Swapping side chains on a minibinder for NrdI

The target is the bacterial protein NrdI, with this sequence: MFVYYDSKTGNVQRFIDKLKKEKPEWNFIKITDNMEISEKGHLVTFTTNFGETPGTTEKFLENENNRKYIESVCSSGNMNWGTLFGKAADNIEEKYGIPVLMKFELSGTHVQVEYFINSIENK

The starting design is a minibinder of 69 residues: QAPLRPMTEEVGKELMAIPEFRTVMLPKLRAFSADQDDSEEKLAKMKADFRAFTKKHGMNVDVDSFFQN

Structure prediction before any mutation:
């Protein structure tokens, strides 16, 4: 299993760290602008600037050779942002047709970690 | 002194209505989000710049909460 992720201020990284404890055999890869991937997986990103997809995530997905391997997208969010909560995932689904798997608040709860694992393993 | 307003969707709409936010501050915030360098110094500088911006425009906002993502 491959999980690609983008993190800036640590919330996504903490969610990934929880996943690593539960699934040490999974591959967790922090994305970069120029990265090229060859394995199917799922993307975990965050929402920034009042509903925007982060620039690194945007550049990663602009490469068709990357986005064809991305089966679903998740976003961290902040409930204070109301209708903009996790909007980066919605933007990606609208632009590229990649389905939204889930949105989680800040670094996510153990229930949300288990939901992510079960959703991916039962696909 | 009134407590600082949290960085909410409503505050975001107020900021987006300010031309200087769209043309100066927002490009800096976008560049920060995309920066691979996670130094505390860069974060502190970005917070200071944003706080100075909110003071300049008479907004009583908790800038630090913007960076909880």

Every structure and every change in binding described here comes from computer prediction, and none was measured at the bench.

The first variant changes binder Thr8 to Phe. The threonine sits in a loop and only grazes Phe50 and Asn80 of the target. Predicted binding is weaker, so the starting design remains the incumbent, the best design so far and the base for the next swap. The variant cannot be placed on the target with confidence, which leaves no new contacts to inspect. One possibility is that the loop has no room for an aromatic ring here.

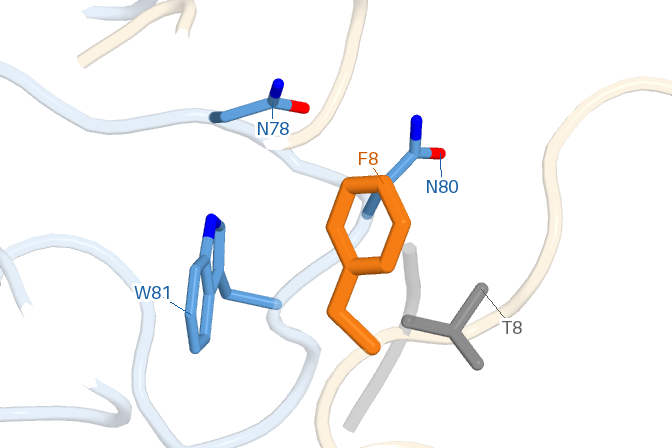
Binder Thr8 to Phe, with the old side chain in gray, the new one in orange, and target Asn78, Asn80 and Trp81 in blue. Here and below, any dashes link polar atoms that lie close in one sampled model; the text goes by what most predictions agree on, which may be fewer bonds.

Next comes Glu9 to Phe, in the binder's first helix. The glutamate packs against target Trp81 and Leu84, hydrogen bonds to Thr83, and makes a backbone-to-backbone hydrogen bond with Asn80. This variant is expected to be a weaker binder and is set aside. Its pose is uncertain, but a large, rigid ring may fit poorly into the space that the flexible glutamate occupies.

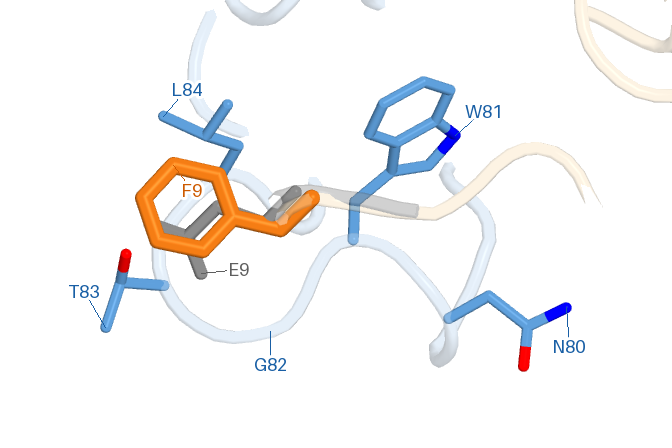
Binder Glu9 to Phe, beside target Asn80, Trp81, Thr83 and Leu84.

Asp38 to Pro alters a binder loop residue that forms salt bridges with target Lys8 and Lys30. Predicted binding weakens, and the aspartate stays. No reliable pose emerges. Proline offers no polar group to a lysine and also restricts the backbone, and either could be the cause.

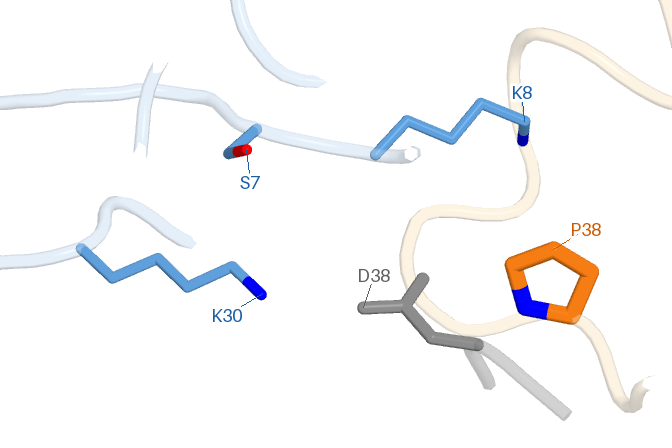
Binder Asp38 to Pro, near target Ser7, Lys8 and Lys30.

Three binder swaps then arrive together: Asp49 to Glu, Thr54 to Val and Gln68 to Glu. The first two positions, in the third helix, have no steady contact with the target, while Gln68, in the tail, brushes target Thr9, Asn11, Asn78 and Leu106. Predicted binding is about the same, and the incumbent is kept. That would suit residues so loosely involved, although the variant's pose is too uncertain to support the explanation.

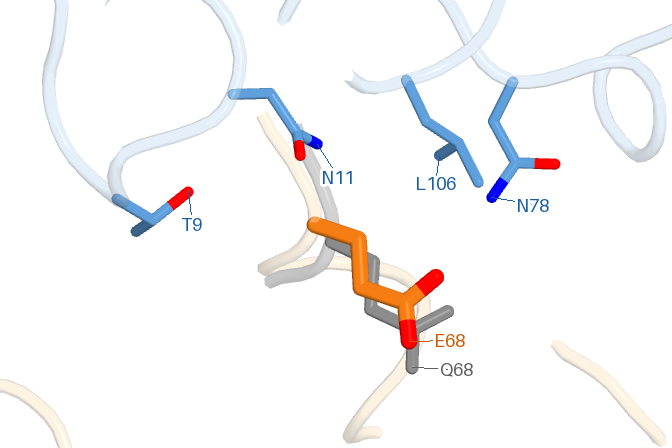
Binder Gln68 to Glu, among target Thr9, Asn11, Asn78 and Leu106.

Met7 to Thr changes a binder loop residue that lies against target Phe50 and hydrogen bonds through its backbone to Trp81. The result is weaker predicted binding, and the swap is dropped. With no dependable pose, the reason has to be inferred: methionine is long and pliable enough to drape over an aromatic ring, and the short, branched threonine probably cannot reach as well.

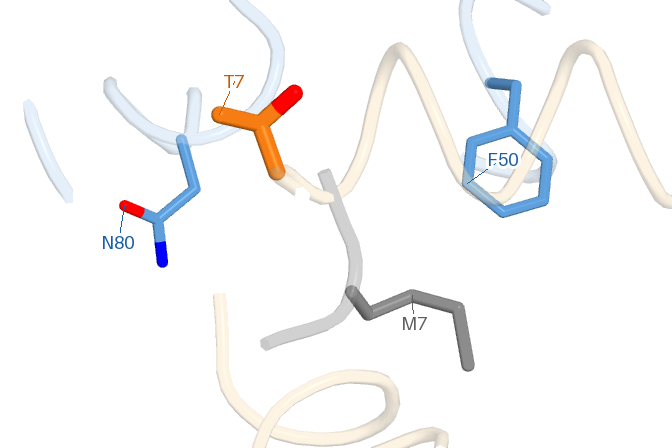
Binder Met7 to Thr, laid onto the earlier design's pose, with target Phe50 and Asn80.

The next variant combines Ser33 to Asp and Ala34 to Arg, in the binder's second helix, with Gln68 to Leu. Ser33 rests on target Thr48. Ala34 packs against target Gly55 and makes a backbone hydrogen bond to Thr56, and Gln68 has only its glancing contacts. This one is expected to be a stronger binder, and it becomes the incumbent with all three swaps.

The binder's new Asp33 keeps the packing on Thr48 and adds a hydrogen bond to it. Arg34 stays against Gly55 and gives up the bond to Thr56, but forms a salt bridge with the target's own Asp33. Leu68 lightly touches target Asn11, Asn78 and Leu106. The added polar pairings are a plausible source of the gain, though no swap can be credited alone.

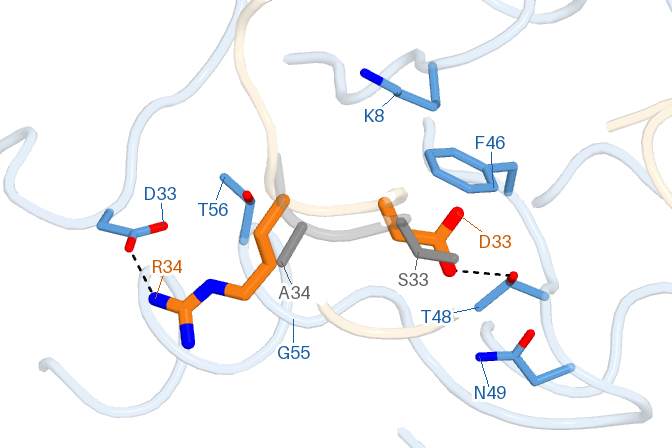
Binder Ser33 to Asp and Ala34 to Arg, facing target residues that include Asp33, Thr48, Gly55 and Thr56.

Phe32 to Leu sits just before that pair on the binder. The phenylalanine packs against target Lys8 and also hydrogen bonds to it through the backbone. Predicted binding is much weaker, so Phe32 is retained. The variant has no convincing pose. A lysine's hydrocarbon stem can lie along a flat ring, and leucine, though also hydrophobic, may be a poor substitute for that surface.

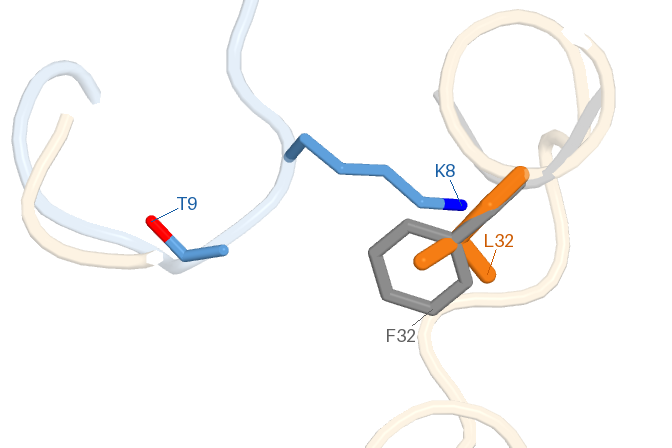
Binder Phe32 to Leu, next to target Lys8 and Thr9.

Binder position 38 comes up again with Asp38 to Asn, which takes the charge off the partner of target Lys8 and Lys30. Predicted binding is essentially unchanged, and the incumbent stands. The asparagine replaces the salt bridges with a hydrogen bond to Lys8. The charge therefore seems dispensable, and the earlier trouble with proline more likely came from stiffening the loop or losing polar contact altogether.

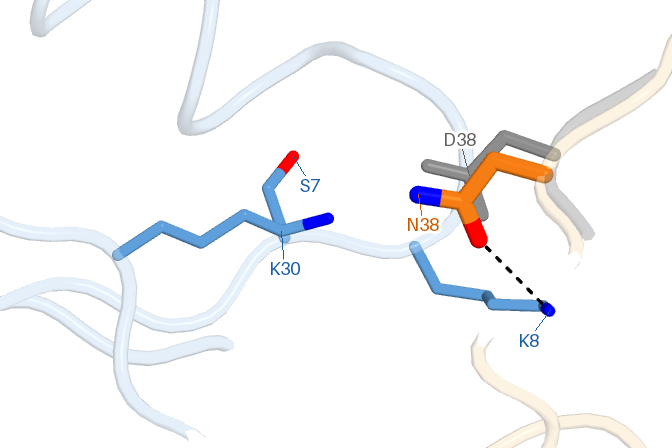
Binder Asp38 to Asn, with target Ser7, Lys8 and Lys30.

In the binder's first helix, Leu15 to Ser replaces another side chain that packs on target Phe50. This variant is expected to be a far weaker binder and goes no further. Its position on the target is unresolved, but a small, polar serine would presumably leave part of the ring uncovered, and it might loosen the binder's own packing too.

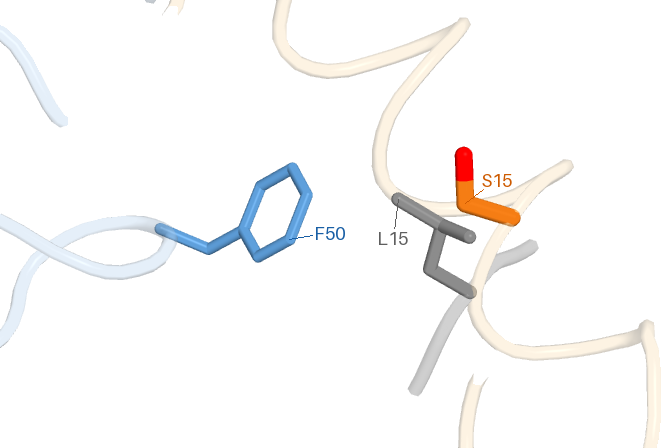
Binder Leu15 to Ser, beside target Phe50.

Gln36 to His falls in the binder loop after the second helix. The glutamine hydrogen bonded to target Thr56 in the starting design, but has no steady contact in the incumbent. Predicted binding holds about level, and the swap is not adopted. The histidine finds no lasting partner either, which fits the lack of change.

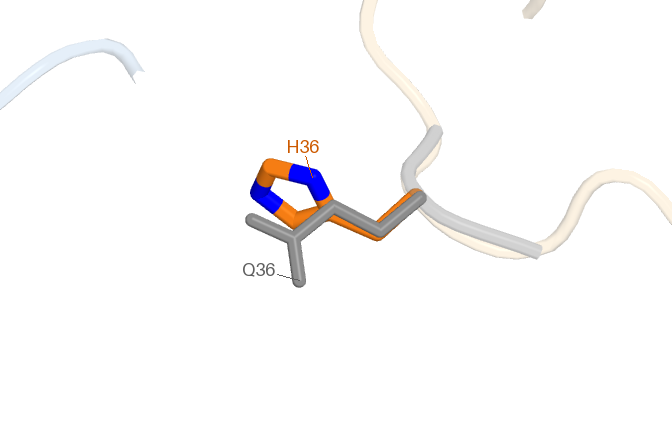
Binder Gln36 to His, with no target residue close enough to be drawn.

Another variant makes three binder swaps: Leu26 to Ile, Arg30 to Met and Phe66 to Tyr. In the second helix, Leu26 packs on target Asn49 and Arg30 forms a salt bridge with Glu52. In the fourth, Phe66 nestles against target Asn49, Phe50 and Trp81. Predicted binding falls sharply, and all three are discarded. No trustworthy pose is available. Methionine cannot keep the salt bridge, isoleucine moves a branch toward the backbone, and tyrosine brings a hydroxyl into an aromatic cluster, but the blame cannot be divided among them.

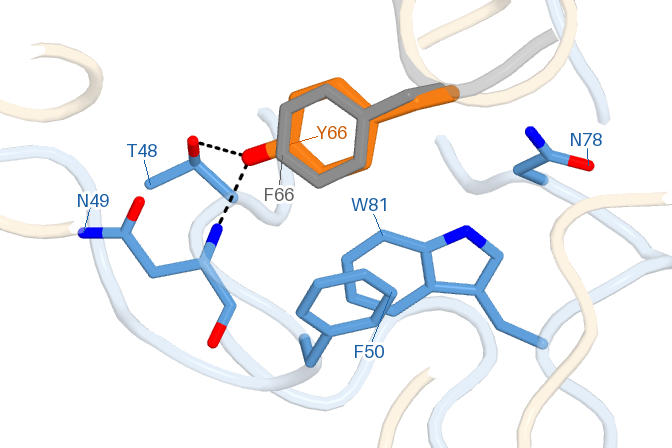
Binder Phe66 to Tyr, among target Thr48, Asn49, Phe50, Asn78 and Trp81.

Binder Asp33 to Trp puts the largest side chain where the aspartate packs on and hydrogen bonds to target Thr48. There is little change in predicted binding, so the aspartate stays. The tryptophan spreads across target Lys8, Thr9, Phe46 and Thr48 and hydrogen bonds to Asn49. However, the bond to Thr48 is gone, and binder Asn69 loses a hydrogen bond to target Thr9. The gains and losses may simply cancel.

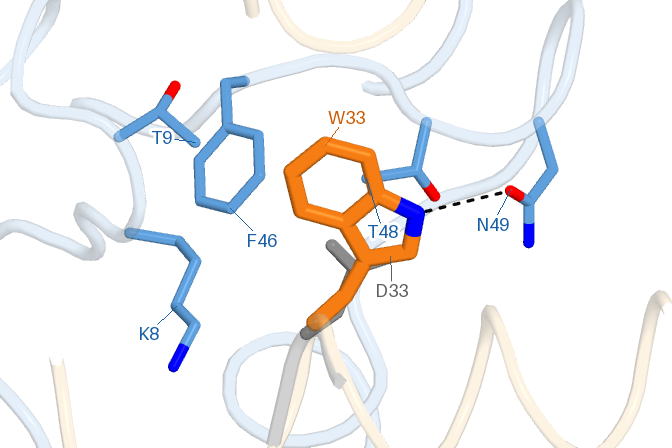
Binder Asp33 to Trp, with target Lys8, Thr9, Phe46, Thr48 and Asn49.

Leu26 to Ala, made alone, shortens the binder side chain that leans on target Asn49. The variant is expected to be a weaker binder and is passed over. Alanine only just reaches Asn49, suggesting that leucine's bulk is useful even against a polar neighbor.

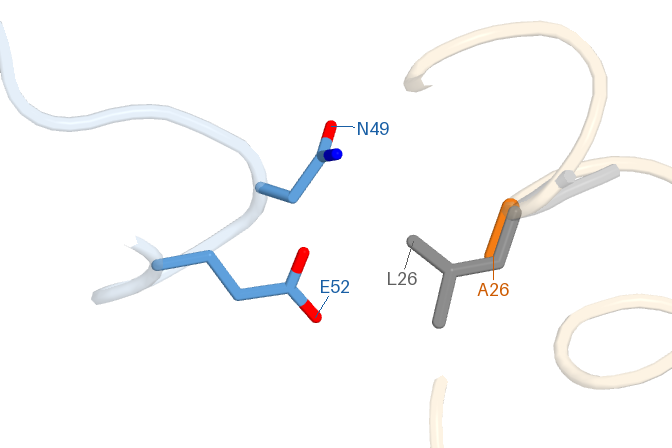
Binder Leu26 to Ala, near target Asn49 and Glu52.

Phe21 to Tyr adds a hydroxyl to a residue in the binder's second helix that has no steady contact with the target. Predicted binding is stronger, and this variant takes over as the incumbent. The tyrosine makes faint contact with target Phe50, while binder Glu9 loses its hydrogen bonds to the backbones of Asn80 and Thr83. These contacts do not readily explain the gain.

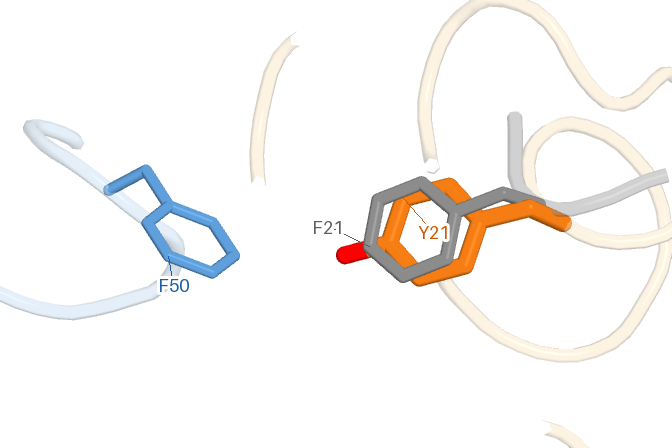
Binder Phe21 to Tyr, with target Phe50.

Binder Glu9 to Leu follows. By now the glutamate is left with a hydrogen bond to target Thr83 and packing against Leu84. The variant is expected to be a stronger binder and becomes the new incumbent. Leucine gives up the hydrogen bond but packs against target Phe50, Trp81 and Leu84, a greasy patch that probably suits it better than it does a charged group. Phenylalanine's weaker predicted binding here suggests that size and shape matter too, although that swap was made in a design where Glu9 had more to lose.

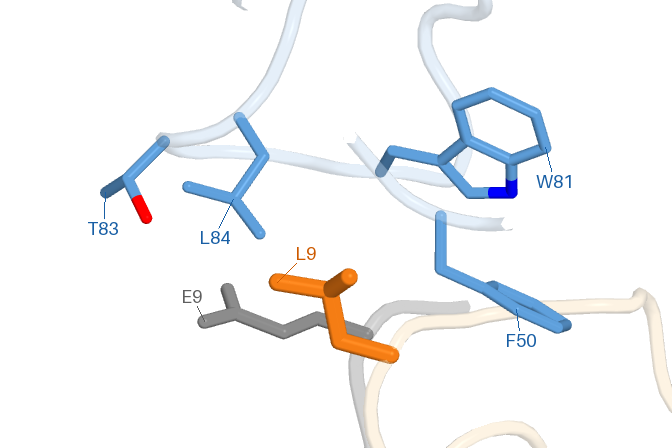
Binder Glu9 to Leu, among target Phe50, Trp81, Thr83 and Leu84.

Gln36 to His returns, now in a binder carrying Tyr21 and Leu9, where the glutamine skims target Lys30, Ile31, Thr32 and Thr56. This time predicted binding is stronger, and His36 joins the incumbent. The histidine only brushes target Lys8 and Lys30, too little to account for the gain. Since the same swap was neutral earlier, its effect appears to depend on the rest of the design.

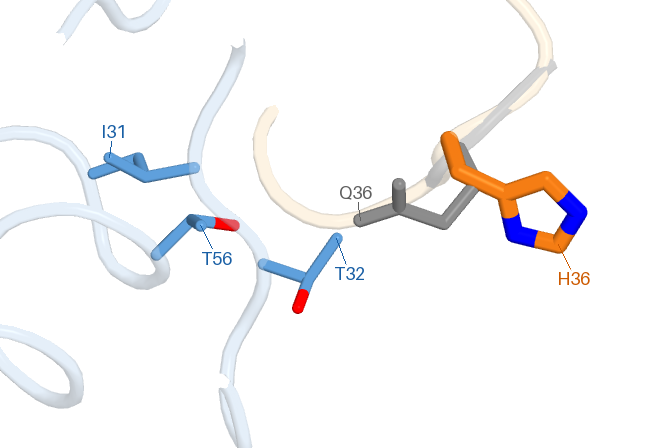
Binder Gln36 to His, near target Ile31, Thr32 and Thr56.

Gly12 to Ile, Leu15 to Val and Asp37 to Val are then made together in the binder. Gly12 lies at the fringe of target Phe50, Leu15 packs on that ring, and the backbone of Asp37 hydrogen bonds to target Lys8. Predicted binding is far weaker, and the incumbent survives. The pose cannot be pinned down. Isoleucine may crowd Phe50, valine at 15 may fall short of it, and valine at 37 may distort the loop, but this variant cannot separate those effects.

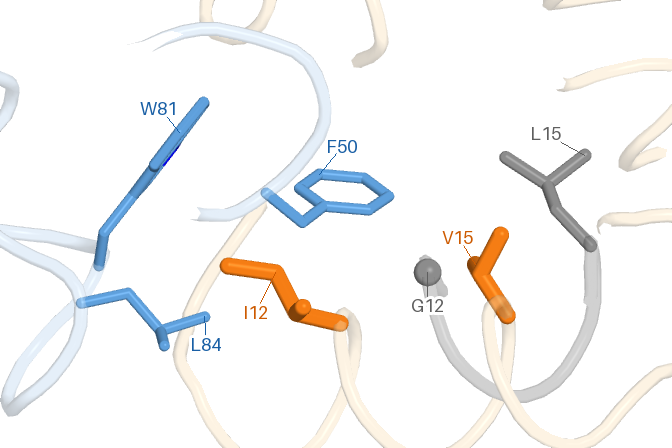
Binder Gly12 to Ile and Leu15 to Val, with target Phe50, Trp81 and Leu84.

At the binder's C-terminus, Asn69 to His replaces a residue that hydrogen bonds to target Thr9 through both side chain and backbone, and also to the backbone of Thr47. This variant is expected to be a weaker binder, so the asparagine is kept. Histidine makes backbone hydrogen bonds to target Thr9 and Asn11 and packs on Phe46 and Thr48. It lacks the amide's hydrogen bonds, though, and binder Phe66 loses its backbone bond to target Asn78. The new packing apparently does not repay those losses.

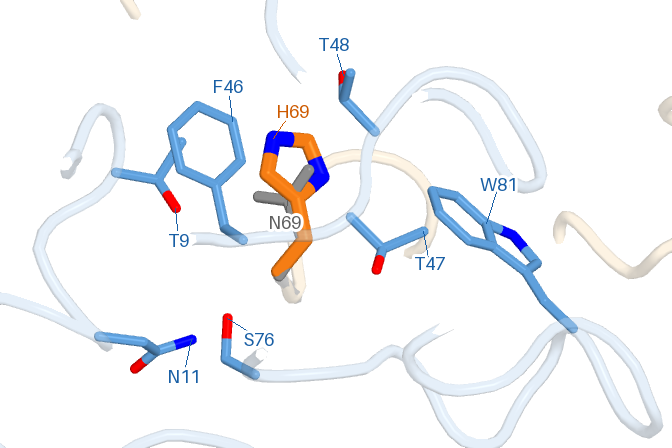
Binder Asn69 to His, among target residues that include Thr9, Asn11, Phe46, Thr47 and Thr48.

Phe67 to Pro changes a residue in the binder's fourth helix that packs against target Thr9. Predicted binding is much weaker, and the swap is rejected. There is no reliable pose to examine. Proline removes both the aromatic ring and the backbone NH that a helix uses, so it could well unsettle neighboring Phe66 and the tail.

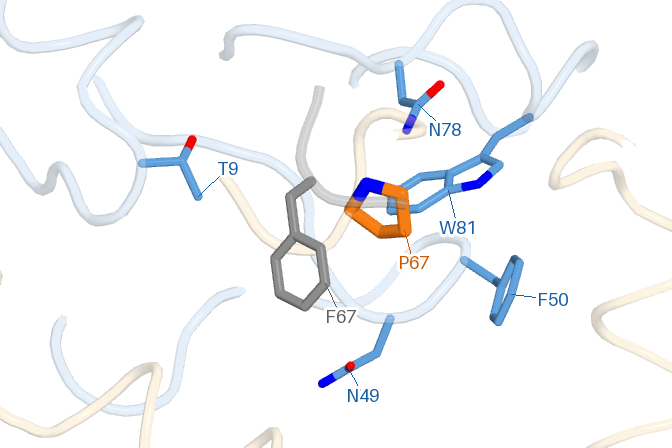
Binder Phe67 to Pro, laid onto the earlier design's pose, with target Thr9, Asn49, Phe50, Asn78 and Trp81.

The best design overall carries Glu9 to Leu, Phe21 to Tyr, Ser33 to Asp, Ala34 to Arg, Gln36 to His and Gln68 to Leu. It is expected to be a far stronger binder than the starting design, and its interface is predicted with confidence. Its sequence is: QAPLRPMTLEVGKELMAIPEYRTVMLPKLRAFDRDHDDSEEKLAKMKADFRAFTKKHGMNVDVDSFFLN

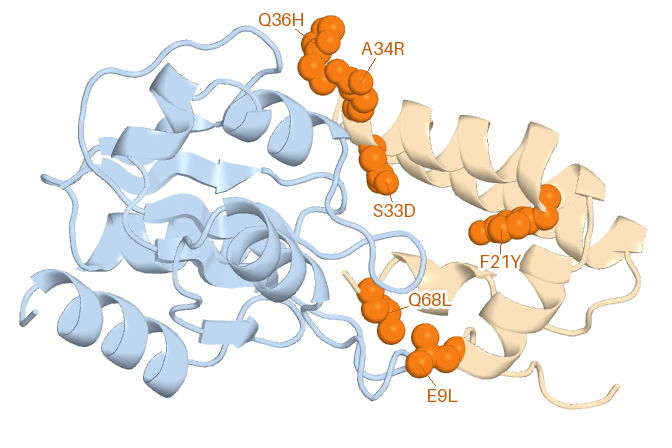
The whole final complex, with the target in pale blue, the binder in pale orange, and the side chains that differ from the start as orange spheres.

The predictions favor a binder that covers the target's Phe50, Trp81 and Leu84 with well-fitted hydrophobic side chains, supplied here by Met7, Leu9, Leu15 and Phe66. They also favor a leucine at binder position 26 against target Asn49, and phenylalanines at 32 and 67 against target Lys8 and Thr9. Binder Tyr21 and His36 help in the model for reasons their contacts leave unclear.

Around that packing, the favored design matches polar groups. Binder Arg30 pairs with target Glu52, Arg34 with the target's Asp33, and the binder's Asp33 with target Thr48, though none of these is shown to be essential. The backbones of binder residues 35 and 37 hold target Lys8, position 38 accepts either aspartate or asparagine, and a small amide at 69 ties the tail to target Thr9 and Thr47.

The predictions disfavor shortening binder residues 7, 15 or 26, trading the ring at 32 for leucine, and placing phenylalanine at 8 or 9, histidine at 69, or proline at 38 or 67. Extra contact is worth pursuing where it fits, but at 33 and 69 a larger side chain displaces hydrogen bonds and brings no predicted gain.